Scientist: The site on this cold shock protein mixes exposed aromatic rings with loops rich in acidic side chains. How does a nanobody cover the greasy part while accommodating so much charge?

The target sequence is: MANGTVDFFNDTGGYGFISTDDGDLDDDEDVFFHMEDVGGPDLEEGTDVEFDIESSPKGPRAANVVRQ

The starting nanobody is: QVQLQESGGGLVQAGGSLRLSCTTSGFISSSYIMSWFRQAPGEEREFVGEIVIAVDDTRYADSVKGRFTISRDNAKNTFYLQMNSLKTEDTAVYYCARKRPKYYGISVSYYDPWGQGTQVTVSS

Predicted starting complex, target first:
Amino acid sequence: MANGTVDFFNDTGGYGFISTDDGDLDDDEDVFFHMEDVGGPDLEEGTDVEFDIESSPKGPRAANVVRQ
Amino acid sequence: QVQLQESGGGLVQAGGSLRLSCTTSGFISSSYIMSWFRQAPGEEREFVGEIVIAVDDTRYADSVKGRFTISRDNAKNTFYLQMNSLKTEDTAVYYCARKRPKYYGISVSYYDPWGQGTQVTVSS
């Protein structure tokens, strides 16, 4: 379980990126998410979230994204 | 540290086509956006287009929309700029560059690293 902030959100495309200070990633690396992995109300830029980090062939991906 | 190298530039007649390559020294993850810029003599660098790596979503400057296409080949760590229907106004040094999505906009200060550039010259 990791914590971060939605720093980019493309609601037309249904995806975004979470900025996190997780020690398992580079300090400046953002974590991709798709709206299909978001639980609860709509997200917007600046929203604090909890999520799990999963590996994918393209890089890290957020799962079980929920608003704090 | 990732390094970027552009190639494929050259001299082409107006109306022609050219494909530029941006080869990366290592894997660039879904966490990044890759962009193409160009710079004509005496001008500032101008945004050409970008690809959001996670979803292959592309966007282009109005001056090239419909003529240029960005694509990538993960197996070769390479990004492409396909330039069709070239005009003399497209003459410039073309650069590829990487940025984090959290930086909104296209300010050159948001991008690191940059490639060294490849010259494209379109003759009439």

Colleague: Every structure and outcome here is a computed prediction, with no measurement behind it. Numbering runs sequentially along each chain rather than by an antibody scheme. The target's strands display F8, Y15, F17 and F32, while its loops carry the acidic stretch from D26 to D30, along with E45 and K58. Each mutant is compared with the template, the best design so far.

Scientist: Is the binder's Y32N mutant, in CDR1, a poorer binder than the template?

Colleague: Yes, it is predicted to be poorer. Binder Y32 has no stable contact with the target, and the mutant cannot be placed reliably. The ring may support the loop in this template, but the contacts leave the loss unexplained.

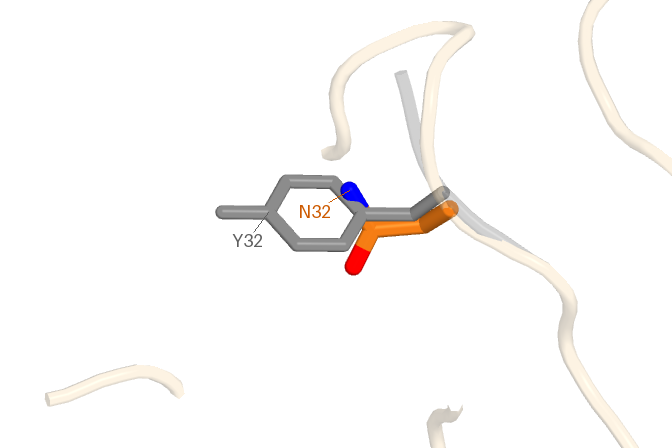
Binder edit Y32N, with the old side chain gray and the new one orange; target residues, blue in close-ups, are too distant to appear here. In every panel, a dashed line is a polar contact in that particular model; the text goes by what most predictions agree on, which may be fewer bonds.

Scientist: If I106T in CDR3 were the only difference, would binding remain the same?

Colleague: Yes, it is expected to stay about the same. Neither isoleucine nor the smaller, more polar threonine engages the target consistently, which probably explains the tolerance.

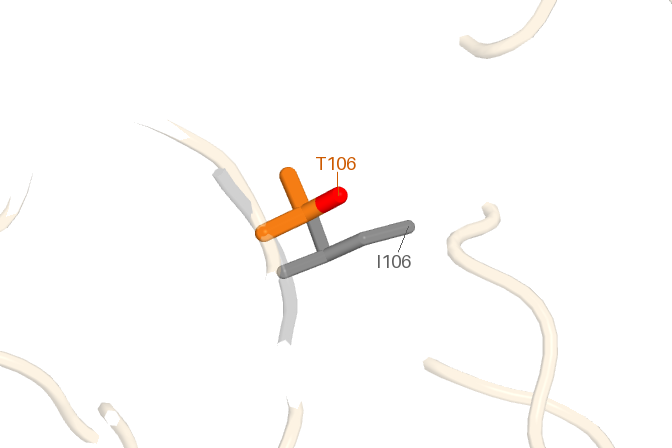
Binder edit I106T, with no target residue near enough to draw.

Scientist: Rate S30D in CDR1 as positive, negative or null for affinity.

Colleague: Null, most likely, by prediction. Both residues lie against target K58 and share a backbone-to-backbone hydrogen bond with it. Aspartate loses serine's additional bond to that backbone and forms no salt bridge with the lysine. The retained main-chain bond may be what matters here.

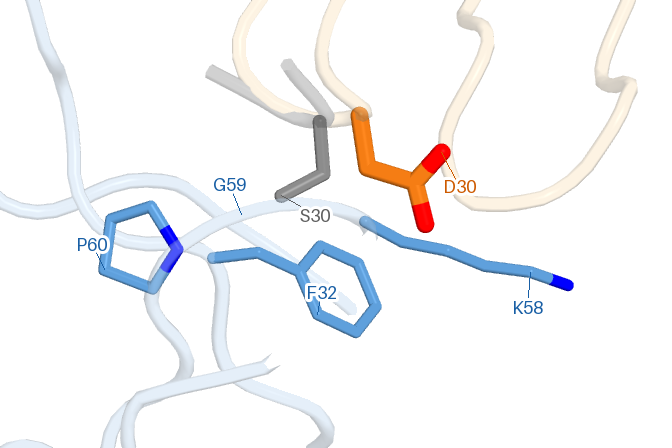
Binder edit S30D beside target F32, K58, G59 and P60.

Scientist: Categorise D57S in CDR2: affinity-enhancing, reducing or neutral?

Colleague: Affinity-neutral, as modelled. Binder D57 hydrogen-bonds to target Y15, a contact the shorter serine loses. Binder S30 gains a bond to the backbone of target P60, which might compensate in this pose.

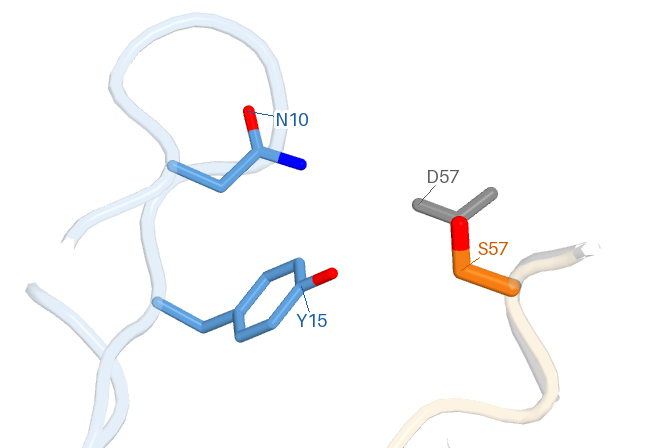
Binder edit D57S beside target N10 and Y15.

Scientist: How does S31H in CDR1 affect the thermodynamic favourability of binding?

Colleague: It is predicted to go down. Binder S31 nestles against target E29 and D30 and hydrogen-bonds to the latter's backbone. With histidine, no dependable arrangement emerges, perhaps because the ring is too bulky for that spot.

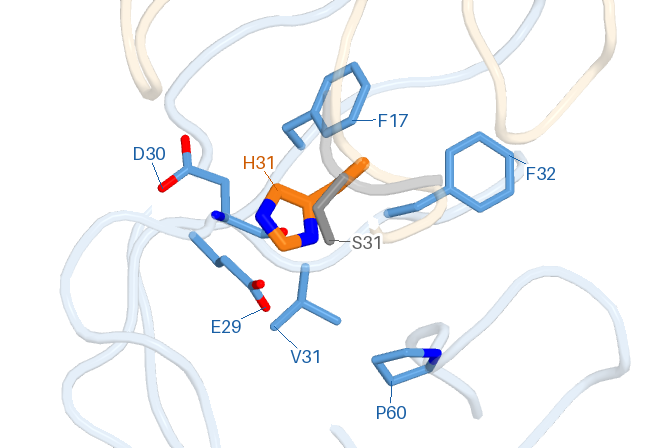
Binder edit S31H among target F17, E29, D30 and F32.

Scientist: Is the nearby S29R mutant a poorer binder?

Colleague: Yes, poorer in the prediction. Binder S29 only grazes target E29, K58, G59 and P60, and the arginine mutant's placement is uncertain. A long cation might crowd that edge or repel K58. The starting design remains the template.

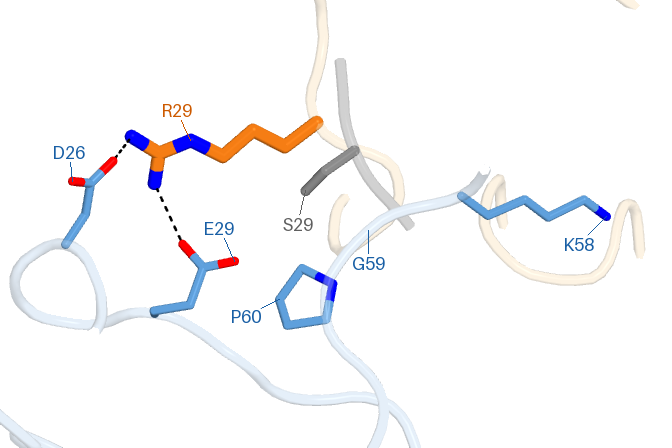
Binder edit S29R near target D26, E29, K58, G59 and P60.

Scientist: With A54W in CDR2 as the only difference, would binding stay the same?

Colleague: No, it is predicted to increase greatly. Alanine touches only target F32. Tryptophan spreads across target F17, F32, K58, G59 and R61, and its backbone hydrogen-bonds to K58. The pose shifts, bringing binder I33 and V52 against target F8, while binder S30 loses its hydrogen bonds to K58. The broad indole probably buries aromatic and loop surface that a methyl group leaves uncovered. This mutant becomes the template.

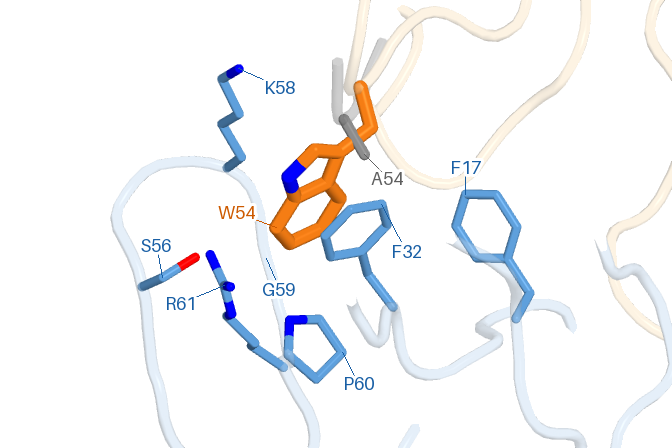
Binder edit A54W among target F17, F32, K58, G59 and R61.

Scientist: Is V52F in CDR2 positive, negative or null for affinity?

Colleague: Most likely null, as computed. Valine contacts target F8, Y15 and F17, while phenylalanine keeps F8 and Y15. Binder W54 also loses target F17, although binder S30 regains a bond to target K58. The larger ring seems merely to redistribute contacts.

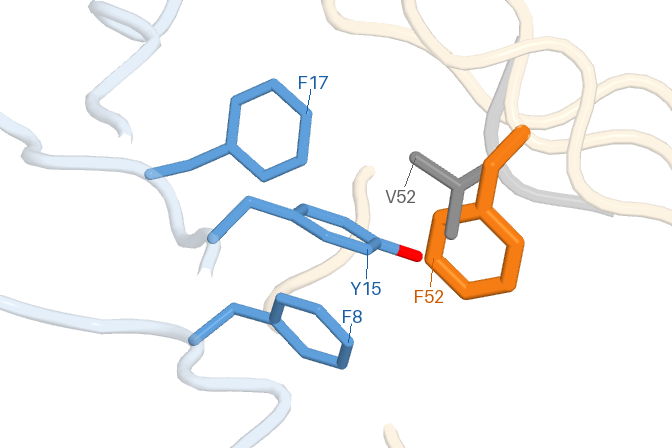
Binder edit V52F beside target F8, Y15 and F17.

Scientist: How would you categorise D57I?

Colleague: Affinity-reducing, by prediction. In this template, binder D57 rests against target Y15 and hydrogen-bonds to both Y15 and N10. Isoleucine still touches the ring but cannot make those bonds, and binder W54 loses target F17. Hydrophobic contact appears a poor substitute here.

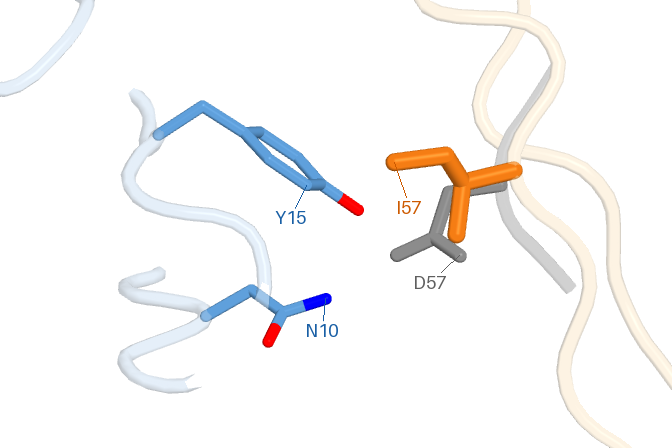
Binder edit D57I beside target N10 and Y15.

Scientist: What does W54E do to the favourability of binding?

Colleague: The computed favourability goes down. Glutamate keeps contact with target F32 and K58 but gives up F17, G59, R61 and the backbone hydrogen bond, and the pose shifts. It forms no salt bridge with K58, so its charge apparently offers little in return for the lost ring.

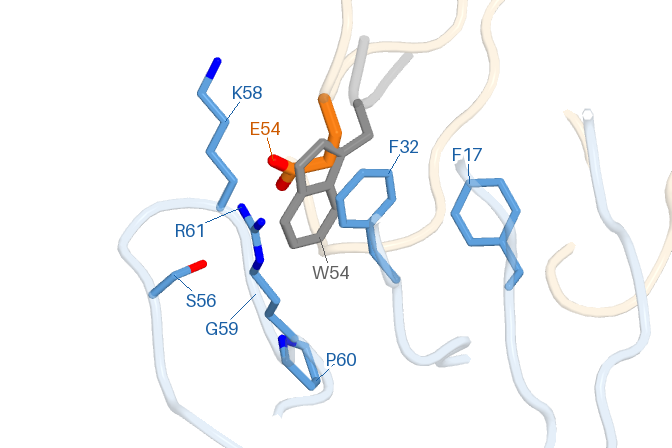
Binder edit W54E among target F17, F32, K58, G59 and R61.

Scientist: Is the K102Y mutant, in CDR3, a poorer binder than the template?

Colleague: Yes, it is predicted to be far poorer. Binder K102 hydrogen-bonds to the backbone of target T20, and through its own backbone to target D30. The tyrosine mutant has no trustworthy pose. A flexible cation plausibly suits this acidic neighbourhood better than a bulky neutral ring.

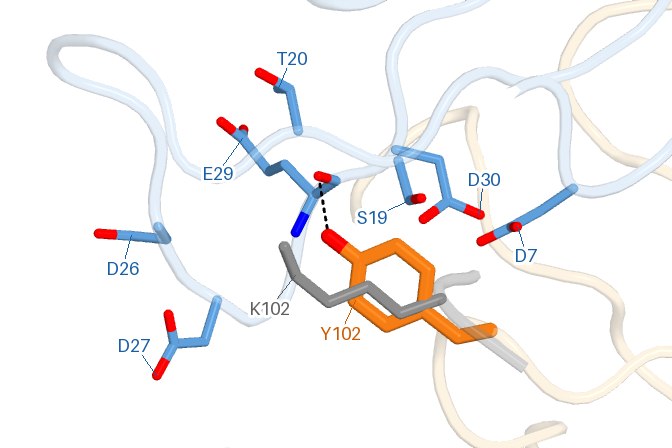
Binder edit K102Y near target D7, T20, D26, D27 and D30.

Scientist: If S29T were the only change, would binding hold steady?

Colleague: Yes, modelled binding is about the same. Serine brushes target K58, and threonine brushes target E29. This peripheral position seems to accept an extra methyl group, though arginine fares worse in the starting design.

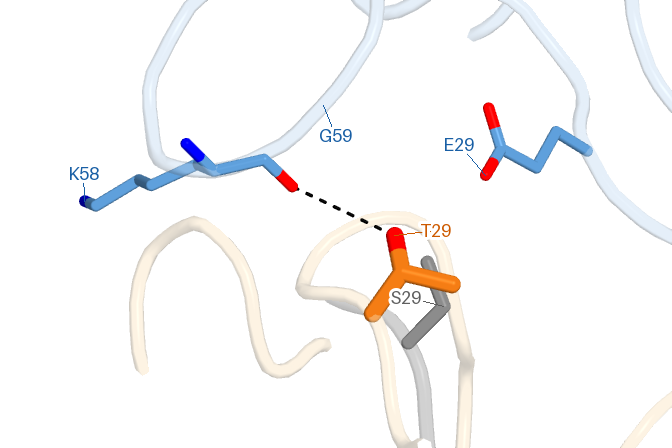
Binder edit S29T near target E29, K58 and G59.

Scientist: Rate D57T for affinity.

Colleague: Negative, most likely, in the prediction. Threonine only skims target N10 and Y15, losing aspartate's hydrogen bonds, and binder W54 again loses target F17. Together with isoleucine, this suggests that those bonds matter once W54 is present. The neutral serine result belongs to the earlier pose, which lacks the N10 bond.

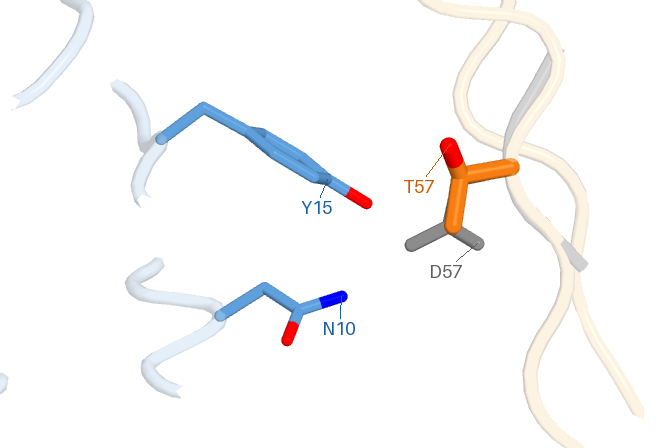
Binder edit D57T beside target N10 and Y15.

Scientist: Is V55Y in CDR2 affinity-enhancing, reducing or neutral?

Colleague: Strongly affinity-reducing, as modelled. Tyrosine keeps valine's contacts with target Y15 and F32 and adds H34. However, binder W54 loses target R61, and binder K102 loses its backbone bond to target D30. The bulk may disturb the surrounding fit, though these changes hardly explain so large a drop.

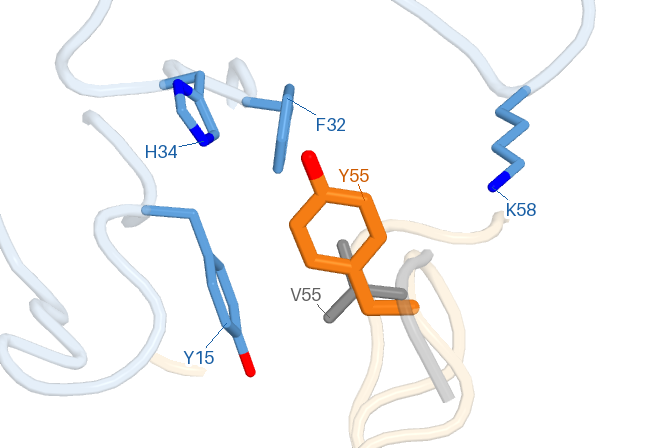
Binder edit V55Y among target Y15, F32, H34 and K58.

Scientist: How is the favourability of binding affected by Y103D in CDR3?

Colleague: It is essentially unaffected in the prediction. Tyrosine scarcely reaches target D7, and aspartate makes no lasting contact. Binder I33 and V52 slip off target F8 without evident cost. Position 103 probably contributes little directly.

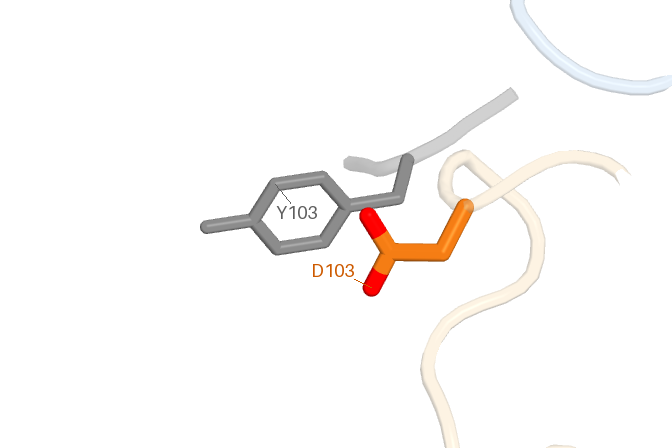
Binder edit Y103D, with no target residue close enough to show.

Scientist: Is the W54V mutant a poorer binder?

Colleague: Yes, far poorer by prediction. Valine retains only target F32, losing F17, K58, G59 and R61. Binder S30 recovers a bond to the target's K58 backbone, apparently too little to compensate. Hydrophobicity without the indole's reach seems insufficient.

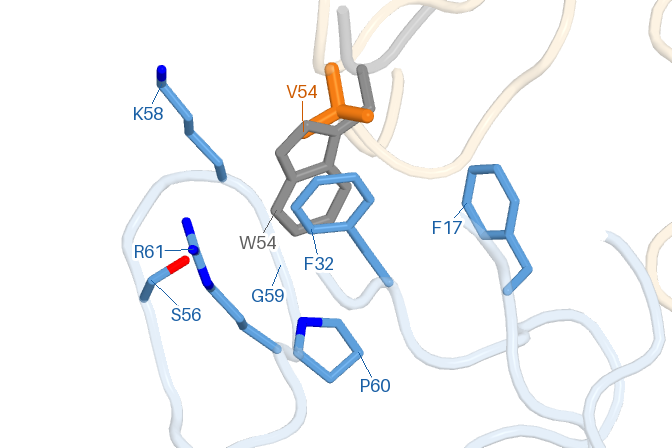
Binder edit W54V among target F17, F32, K58, G59 and R61.

Scientist: Would binding remain the same with Y104R in CDR3 alone?

Colleague: No, it is expected to increase. Tyrosine lies against target E45, and arginine keeps that contact while adding a salt bridge. Elsewhere, binder S29 gains a hydrogen bond to target E29, and binder V52 leaves target F8. Pairing opposite charges is the likeliest reason for the gain. The template now carries A54W+Y104R.

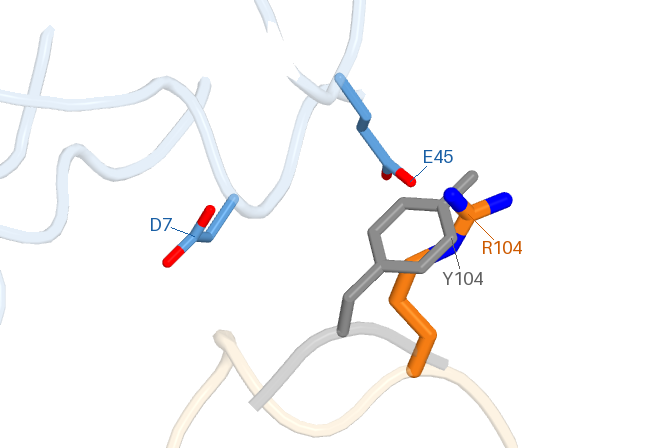
Binder edit Y104R beside target D7 and E45.

Scientist: On that template, rate the reversion W54A.

Colleague: Most likely strongly negative for predicted affinity. Alanine keeps the backbone bond to target K58, but its side chain meets only target F32. Binder S30 recovers its original bonds to K58, while binder I33 loses target F8. Since the backbone bond survives, tryptophan's advantage probably lies in its ring system.

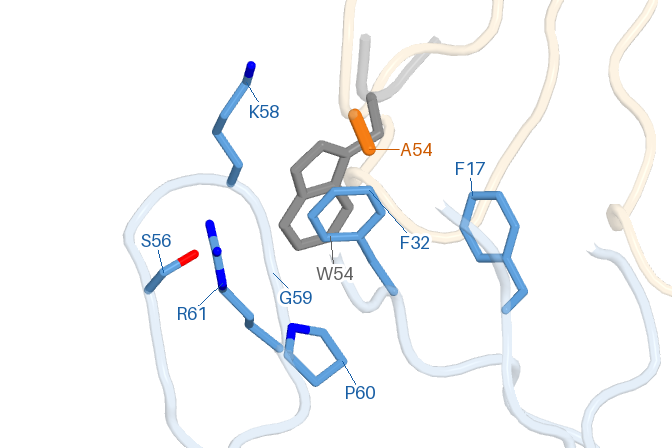
Binder edit W54A among target F17, F32, K58, G59 and R61.

Scientist: Categorise Y32N, this time on the A54W+Y104R template.

Colleague: Affinity-enhancing, by prediction, so it is carried forward. Tyrosine only grazes target D28, whereas asparagine hydrogen-bonds to its backbone, a bond that binder R100 gives up. Binder S31 gains contact with target F17 and D30, and binder S30 bonds to the backbone of target K58. The smaller amide may let CDR1 settle closer. The same edit is unfavourable in the starting design, so its value seems to depend on the surrounding interface.

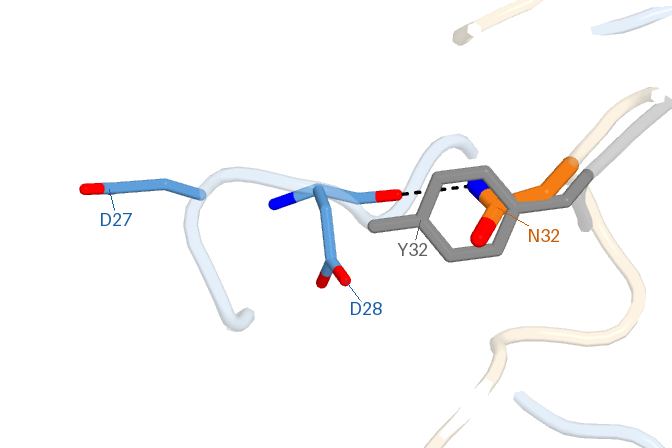
Binder edit Y32N beside target D27 and D28.

Scientist: Which design is best overall?

Colleague: Y32N+A54W+Y104R, which has a confidently modelled interface and is predicted to bind far better than the start.

Its sequence is: QVQLQESGGGLVQAGGSLRLSCTTSGFISSSNIMSWFRQAPGEEREFVGEIVIWVDDTRYADSVKGRFTISRDNAKNTFYLQMNSLKTEDTAVYYCARKRPKYRGISVSYYDPWGQGTQVTVSS

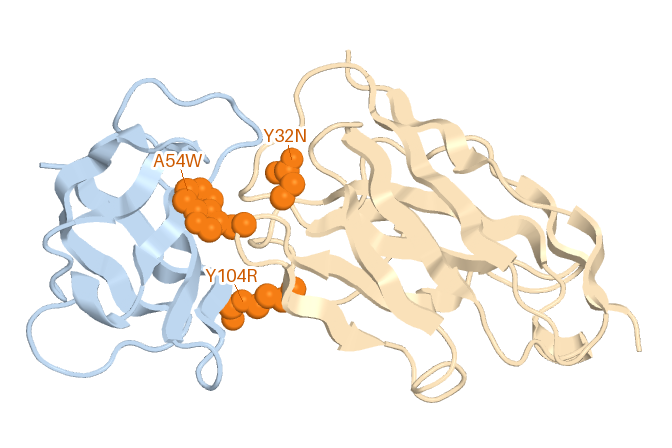
The final complex, with the target pale blue, the binder pale orange and the side chains of Y32N+A54W+Y104R as orange spheres.

Scientist: So what does this target want from a binder?

Colleague: The predictions favour a hydrophobic centre with a polar, positively charged rim. Above all, they favour tryptophan at binder position 54, spanning target F17, F32 and the K58 region. Compact binder residues I33, V52, V55 and P101 cover the aromatic face around it. Alongside W54, binder D57 is preferred, probably for its hydrogen bonds to target N10 and Y15.

At the rim, binder R104 pairs with target E45, and binder K102 sits against target D7. Binder R98 and R100 form salt bridges with target D28 and D30, though no mutant tests them. Small polar residues suit CDR1, including S31 and, with W54 and R104 in place, N32.

The predictions argue against alanine, valine or glutamate at binder position 54, tyrosine at 55 or 102, isoleucine or threonine at 57, histidine at 31 and arginine at 29. Positions 30, 52, 103 and 106 tolerate the edits tried without benefiting. Extra bulk is favoured only where it appears to cover open target surface while preserving the fit of its neighbours.